Mutating a minibinder against HpxZ

The target is the oxalurate catabolism protein HpxZ from Acidiphilium acidophilum.

Target sequence: MSDVEINLPEVHAELSAIFDRYERALIENDIDVLNELFWQSDHTIRYGISENLHGFSEIAEYRRRVVNKQASRSLGNTVITTFGNNFGTVNTEFIVEGGRGRQSQTWMRLNHGWRIVAAHVSMPVSHDTDSGQRRSAAADNTA

Starting binder: SLDLEIDAALDEMQRMLERLYRAVMAGNKDEASEPAERFRRQYRRARRLYERRRAQRGKPDPELERQIRRAIVRFLGLIIPN

Predicted starting complex, target first:
Amino acid sequence: MSDVEINLPEVHAELSAIFDRYERALIENDIDVLNELFWQSDHTIRYGISENLHGFSEIAEYRRRVVNKQASRSLGNTVITTFGNNFGTVNTEFIVEGGRGRQSQTWMRLNHGWRIVAAHVSMPVSHDTDSGQRRSAAADNTA
Amino acid sequence: SLDLEIDAALDEMQRMLERLYRAVMAGNKDEASEPAERFRRQYRRARRLYERRRAQRGKPDPELERQIRRAIVRFLGLIIPN
């Protein structure tokens, strides 16, 4: 088993900046950036709240159809973990009008930079997150 | 009554979800805008009415709460591109 360095500071900072770019693109509905940051491959997976998308072609088609009007969006806990120089995960909680959910992203550094190779988005139907210890971002609608 | 008003809001939310789903599947963003806005208005109305009902009865109604939540989760599933 190789010894993988976890959260090397420069690697962690780089992935964090790319994640911030992705989140800004969501708020701005910048489809070009959203598509750029997804791996353009038949192997890319995005499982959303209501859809299972296999391959970049399905993801790009989905983004053309979706009406994204998230004028009020904030993030809760965000955990970024990098493994070596070329791999990481970003797991974050998000809050919008009508609910809170979570998104999990697997990122790899490929030839043209960091890209999401797998993504999962879900929203609890009946569970409240009564653990008040992770509430700080819920009070911020735009941060 | 609050129950009748909540039922009316839920019925309208369901109709708007069906219209929204068809518009999204057809790739017709122009036809998606109105049902999405009407859904949000009725959701907010249902939430206000539910809060009044809860206050009047002094207790939650878990089944009704779940019904309202399932509707908003289905809606968000059609519009959230995360």

All structures and outcomes here are computed predictions, not laboratory measurements.

Consider R69Q and R70V, in the binder's third helix. Do they raise, lower or preserve predicted binding? They preserve it. Gln69 still packs on target Val125, but its hydrogen bonding moves from the backbone there to that of Gly98. Val70 also settles against Val125. The exchange seems even, and the starting design remains the incumbent, the best so far.

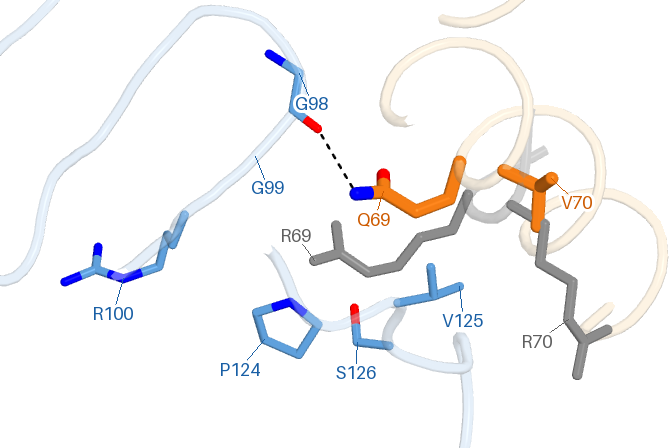
R69Q and R70V near target Gly98 and Val125, with old side chains gray, new ones orange and target residues blue. These views use one predicted model apiece and draw its polar contacts as dashes; the text follows the consensus of the predictions, so the two can differ.

Could you say whether K29Y with Y43L, in the second helix, is favorable? No, it is predicted to be highly unfavorable. Beforehand, Lys29 grazes the target's Arg63 to Val67 stretch, and Tyr43 packs on target Gly98. The mutant cannot be placed reliably, so contacts cannot explain the loss, and the pair is dropped.

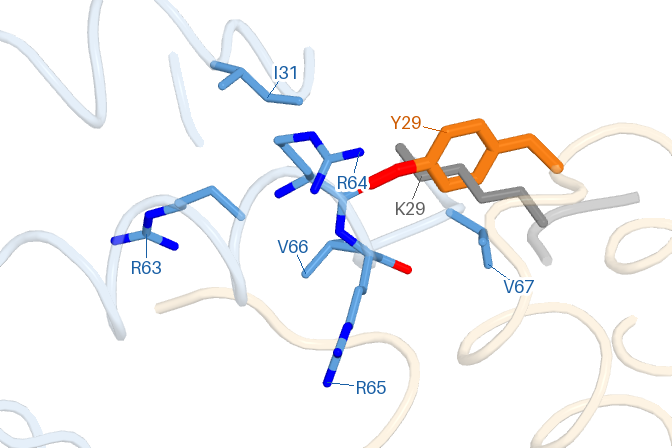
K29Y near target Ile31 and Arg63 to Val67.

Suppose L76Y and L78M enter the third helix. What happens to predicted binding? It increases. Tyr76 keeps leucine's packing on target Val96 and Met123, while adding packing on Glu97 and a hydrogen bond to its backbone. Met78, like the leucine before it, only brushes the target. A ring with a polar tip plausibly suits this partly greasy patch, though neither mutation is tested alone. This design becomes the incumbent.

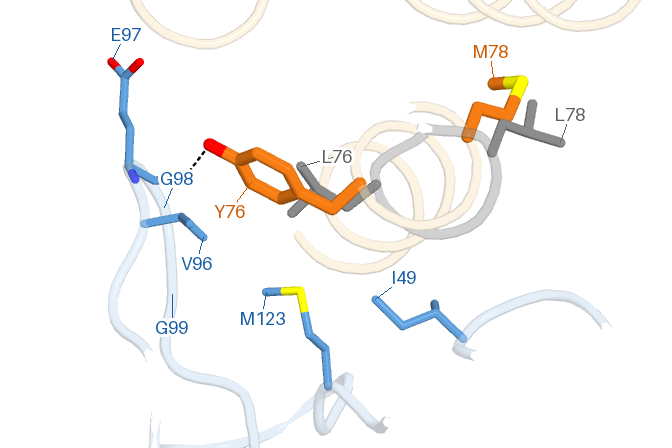
L76Y and L78M with target Val96, Glu97 and Met123.

Consider R69F with N82Y, at the binder's C-terminus. Is predicted binding raised, lowered or preserved? It is lowered sharply. Phe69 packs on target Pro124 and Val125 but loses arginine's hydrogen bonds. Tyr82 finds packing on target Ile49, Arg73 and Phe94, yet gives up Leu26 and the hydrogen bond to Gln103. The new packing apparently cannot replace the polar contacts, and the incumbent stays.

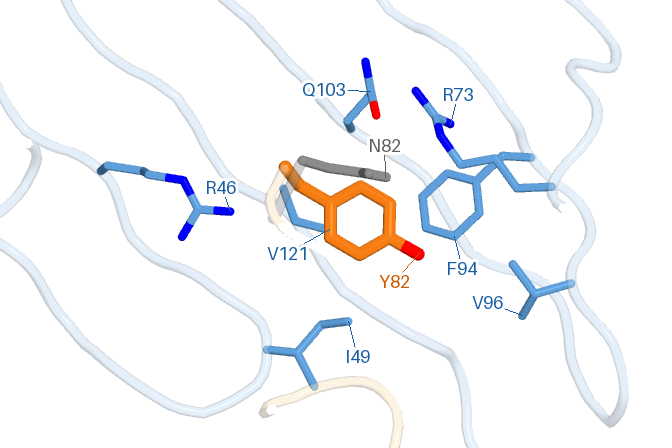
N82Y among target Arg46, Ile49, Phe94 and Gln103.

Is P62R, in the third helix, a favorable mutation? It is predicted to be neutral. Neither proline nor arginine makes a lasting target contact in this round, which probably explains the indifference. Pro62 stays.

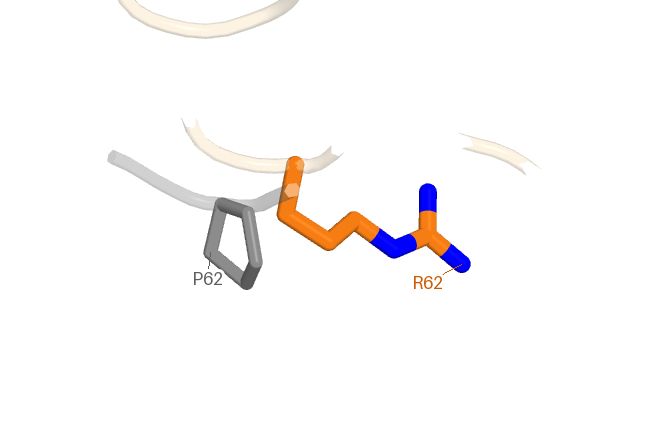
P62R, with no target residue close enough to draw.

Suppose G27L, in the loop after the first helix, comes with N82G. What happens? Predicted binding decreases. Leu27 packs on target Arg64 and Arg65, where glycine hardly reached. Gly82 makes a backbone hydrogen bond to target Tyr22, but has no side chain for Leu26, Val121 or Gln103. Emptying that site is the likelier cost, and the pair is discarded.

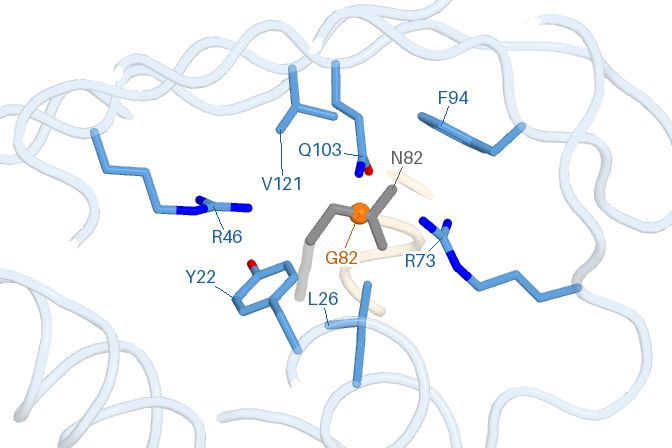
N82G near target Tyr22, Leu26, Gln103 and Val121.

Consider R70Y in the third helix and P81Y in the tail. Do they raise, lower or preserve predicted binding? They preserve it. Tyr70 packs on target Val125 as arginine did. Tyr81 trades target Leu26 for Tyr62 and Arg63, keeping Val66 and the backbone hydrogen bond to Arg63. Both sites seem to have room for a ring, but the incumbent stands.

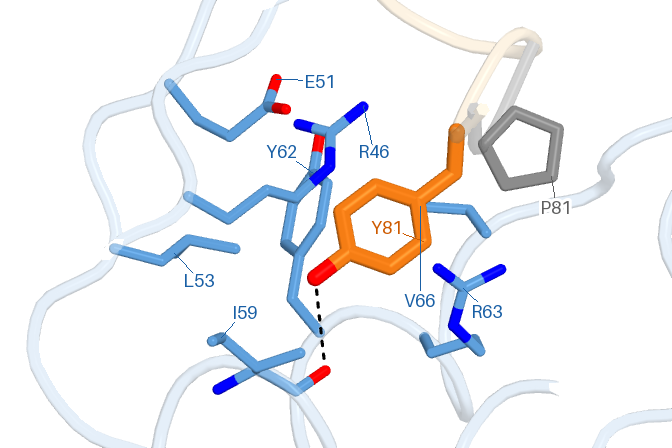
P81Y beside target Tyr62, Arg63 and Val66.

Would the terminal mutation N82D be favorable on its own? No, it is predicted to be unfavorable. Asp82 forms a salt bridge with target Arg46 and still packs on Val121, but loses Leu26 and the hydrogen bond to Gln103. Binder Pro81 also loses its bond to target Arg63. The shapes are nearly identical, so the site probably prefers a neutral amide, which can donate hydrogen bonds as well as accept them. Asn82 stays.

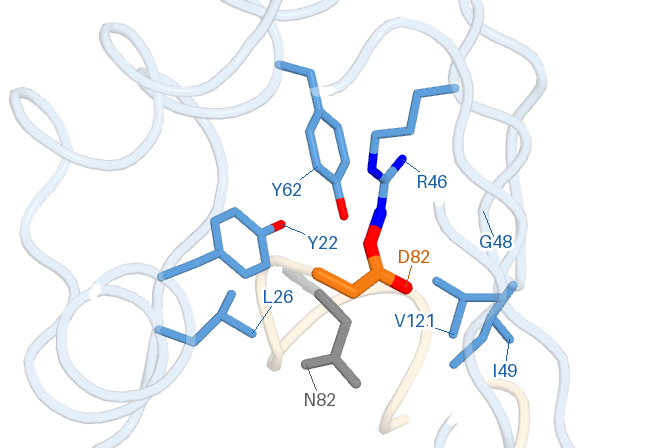
N82D near target Leu26, Arg46 and Val121.

Suppose G77L enters the third helix and I80S the tail. What happens to predicted binding? It decreases steeply. In the incumbent, Gly77 lies close to target Ile49, Ser50 and Glu51, while Ile80 packs on target Phe94. Leucine might crowd the first site and serine underfill the second, but without a dependable model of the complex these remain guesses. Neither is kept.

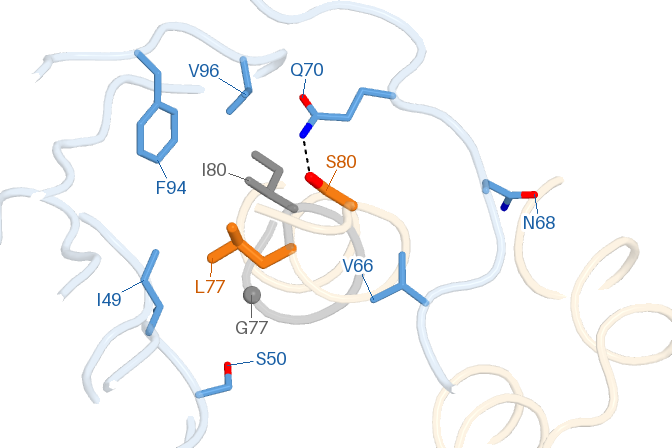
G77L and I80S near target Ile49, Ser50 and Phe94.

Consider R44Y in the second helix and I72G in the third. Is predicted binding raised, lowered or preserved? It is lowered. Tyr44 still packs on target Glu97, but a hydrogen bond replaces the salt bridge. Position 72 has little contact either way, although glycine tends to destabilize helices, and binder Tyr76 slips off target Met123. Either mutation could be responsible, and both are dropped.

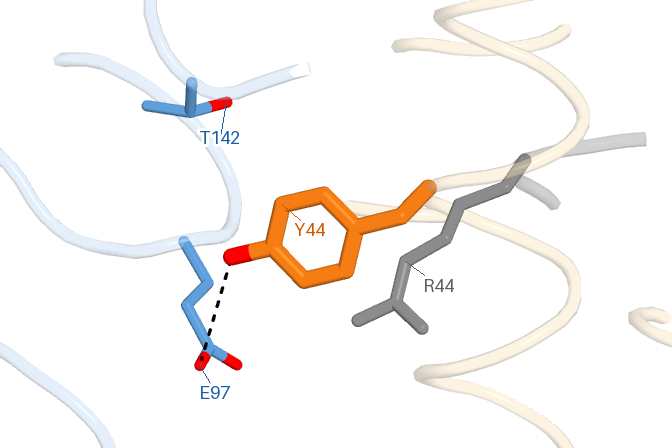
R44Y beside target Glu97.

Could you say whether I72L with Y76S, both in the third helix, is favorable? No, the prediction is unfavorable. Leu72 gains packing on target Glu97 and Met123, but Ser76 retains only Met123, losing Val96 and Glu97. Serine is probably too short to span this patch, so the incumbent holds.

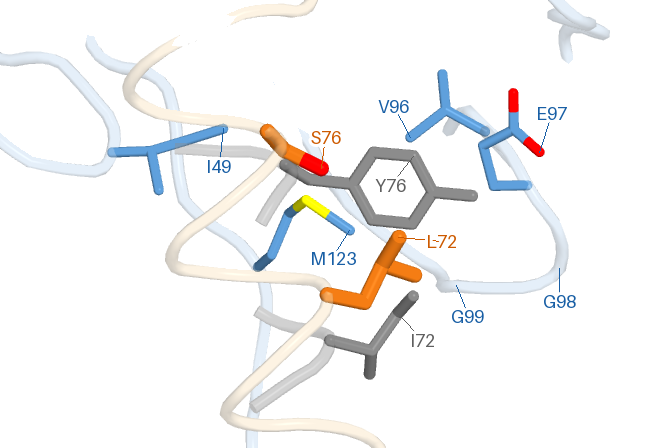
I72L and Y76S near target Val96, Glu97 and Met123.

Suppose the tail takes P81E and N82H. What happens? Predicted binding decreases. Glu81 merely skims target Asn68, abandoning proline's packing on Leu26 and Val66 and its backbone bond to Arg63. His82 packs on target Arg46, Phe94 and Val121 without asparagine's hydrogen bonds. Both positions appear less well anchored, and the pair is set aside.

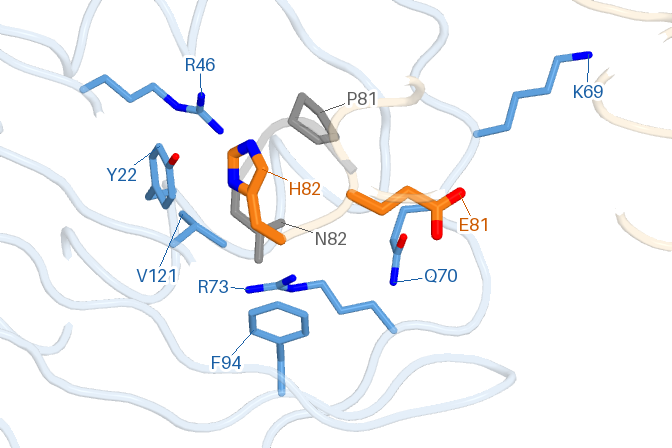
P81E and N82H near target Arg46, Phe94 and Val121.

Consider I80M, also in the tail. Does it raise, lower or preserve predicted binding? It raises it. Isoleucine packs only on target Phe94, whereas methionine also reaches Gln70 and Arg73. Binder Ile79 gains a backbone hydrogen bond with target Lys69, and binder Asn82 one with target Tyr22. A longer, flexible, unbranched side chain seems to fill the site better, and Met80 joins the incumbent.

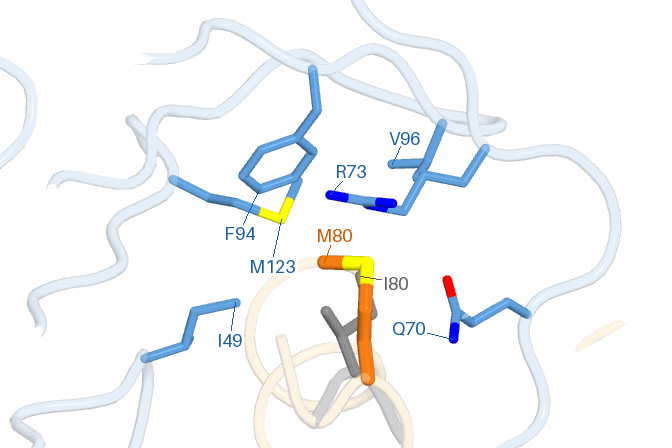
I80M among target Gln70, Arg73 and Phe94.

Is R66K, in the third helix, favorable together with the terminal N82L? No, it is predicted to be very unfavorable. Position 66 scarcely meets the target with either side chain. Leu82 makes backbone hydrogen bonds and packs on target Phe94 and Val121, but loses Leu26, Arg73 and the bond to Gln103. The missing amide is again the likely cause, and the incumbent stays.

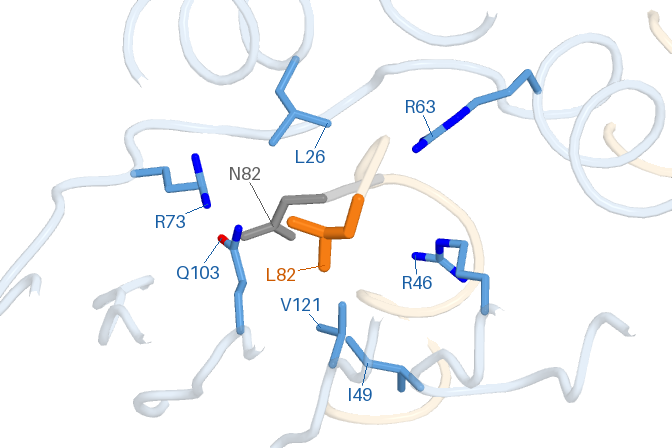
N82L near target Leu26, Gln103 and Val121.

Suppose P81W enters the tail. What happens to predicted binding? It stays put. Tryptophan keeps proline's packing partners and adds target Arg46, Ile59 and Arg63, while its backbone hydrogen bond moves from Arg63 to Asn68. Meanwhile, the binder's second helix loses contacts with target Val67 and Lys69, perhaps cancelling the gain. Pro81 remains.

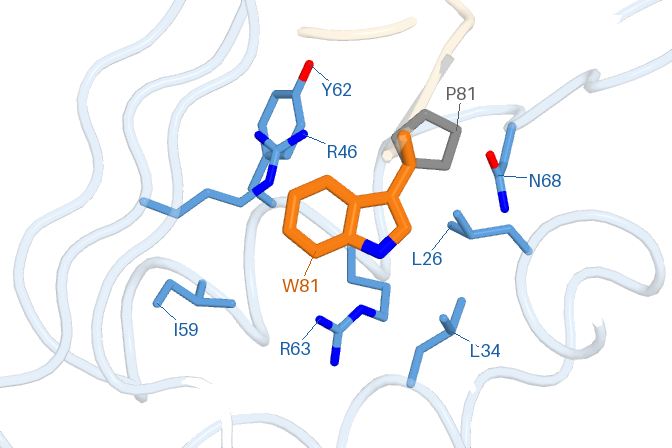
P81W with target Arg46, Ile59, Tyr62 and Arg63.

Consider R69E and I79H, both in the third helix. Do they raise, lower or preserve predicted binding? They lower it greatly. Glu69 still packs on target Val125, with its hydrogen bond moving from that residue's backbone to Ser126's. His79 bonds to target Asn68 but loses isoleucine's packing and backbone pairing with Lys69. The binder shifts, and its second helix lets go of target Val67 and Lys69. The pair is not kept.

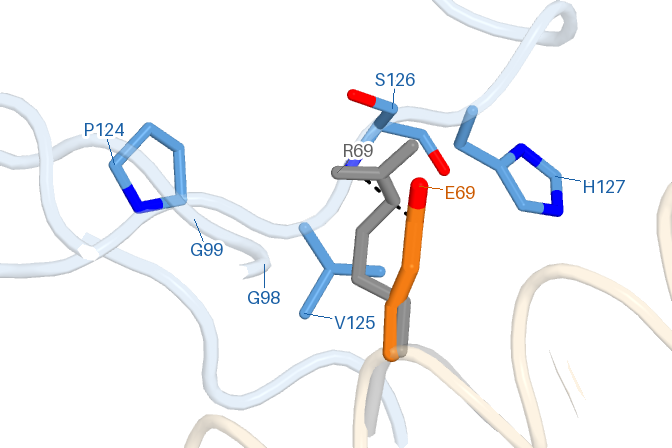
R69E near target Val125, Ser126 and His127.

Would R69E be favorable with V24T, in the first helix? Yes, it is predicted to be favorable. Thr24, like valine, hardly contacts target Arg65. Glu69 keeps the packing on target Val125 and replaces arginine's hydrogen bond there with bonds to both the backbone and side chain of Ser126, a natural partner for a carboxylate. That plausibly explains the gain, although Thr24 may contribute. It also suggests that I79H drove the previous round's loss. This design becomes the incumbent.

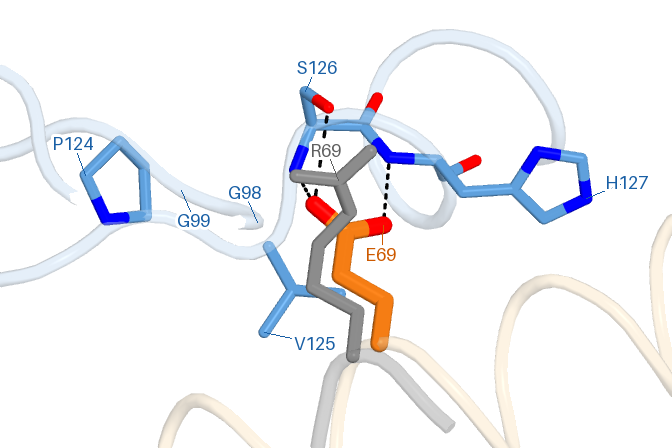
R69E beside target Val125 and Ser126.

The best design overall carries V24T, R69E, L76Y, L78M and I80M. It is predicted to bind far better than the start, with a confidently modelled interface.

Final binder: SLDLEIDAALDEMQRMLERLYRATMAGNKDEASEPAERFRRQYRRARRLYERRRAQRGKPDPELERQIERAIVRFYGMIMPN

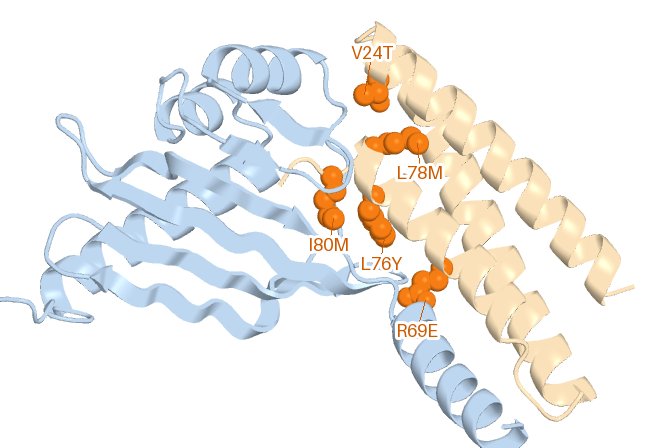
The final complex, with the target pale blue, the binder pale orange and side chains that differ from the start as orange spheres.

The predictions favor a binder anchored by its third helix and tail. Position 76 suits a large aromatic with a polar tip, spanning target Val96, Glu97 and Met123. Position 80 suits a long, flexible hydrophobe against target Gln70, Arg73 and Phe94. Position 82 favors asparagine, which packs on target Leu26 and Val121 and bonds to Gln103. Every design replacing it fares worse, though only aspartate is tested alone.

On less direct evidence, the predictions favor a hydrogen-bonding side chain at 69, such as glutamate facing target Ser126, along with Ile79 against target Lys69 and Arg44 paired with target Glu97. Extra bulk at 81 is tolerated without benefit. The mutations to avoid are those that shrink 76 or 80, or trade the terminal amide for charge or extra packing, as well as the combinations of K29Y with Y43L and G77L with I80S.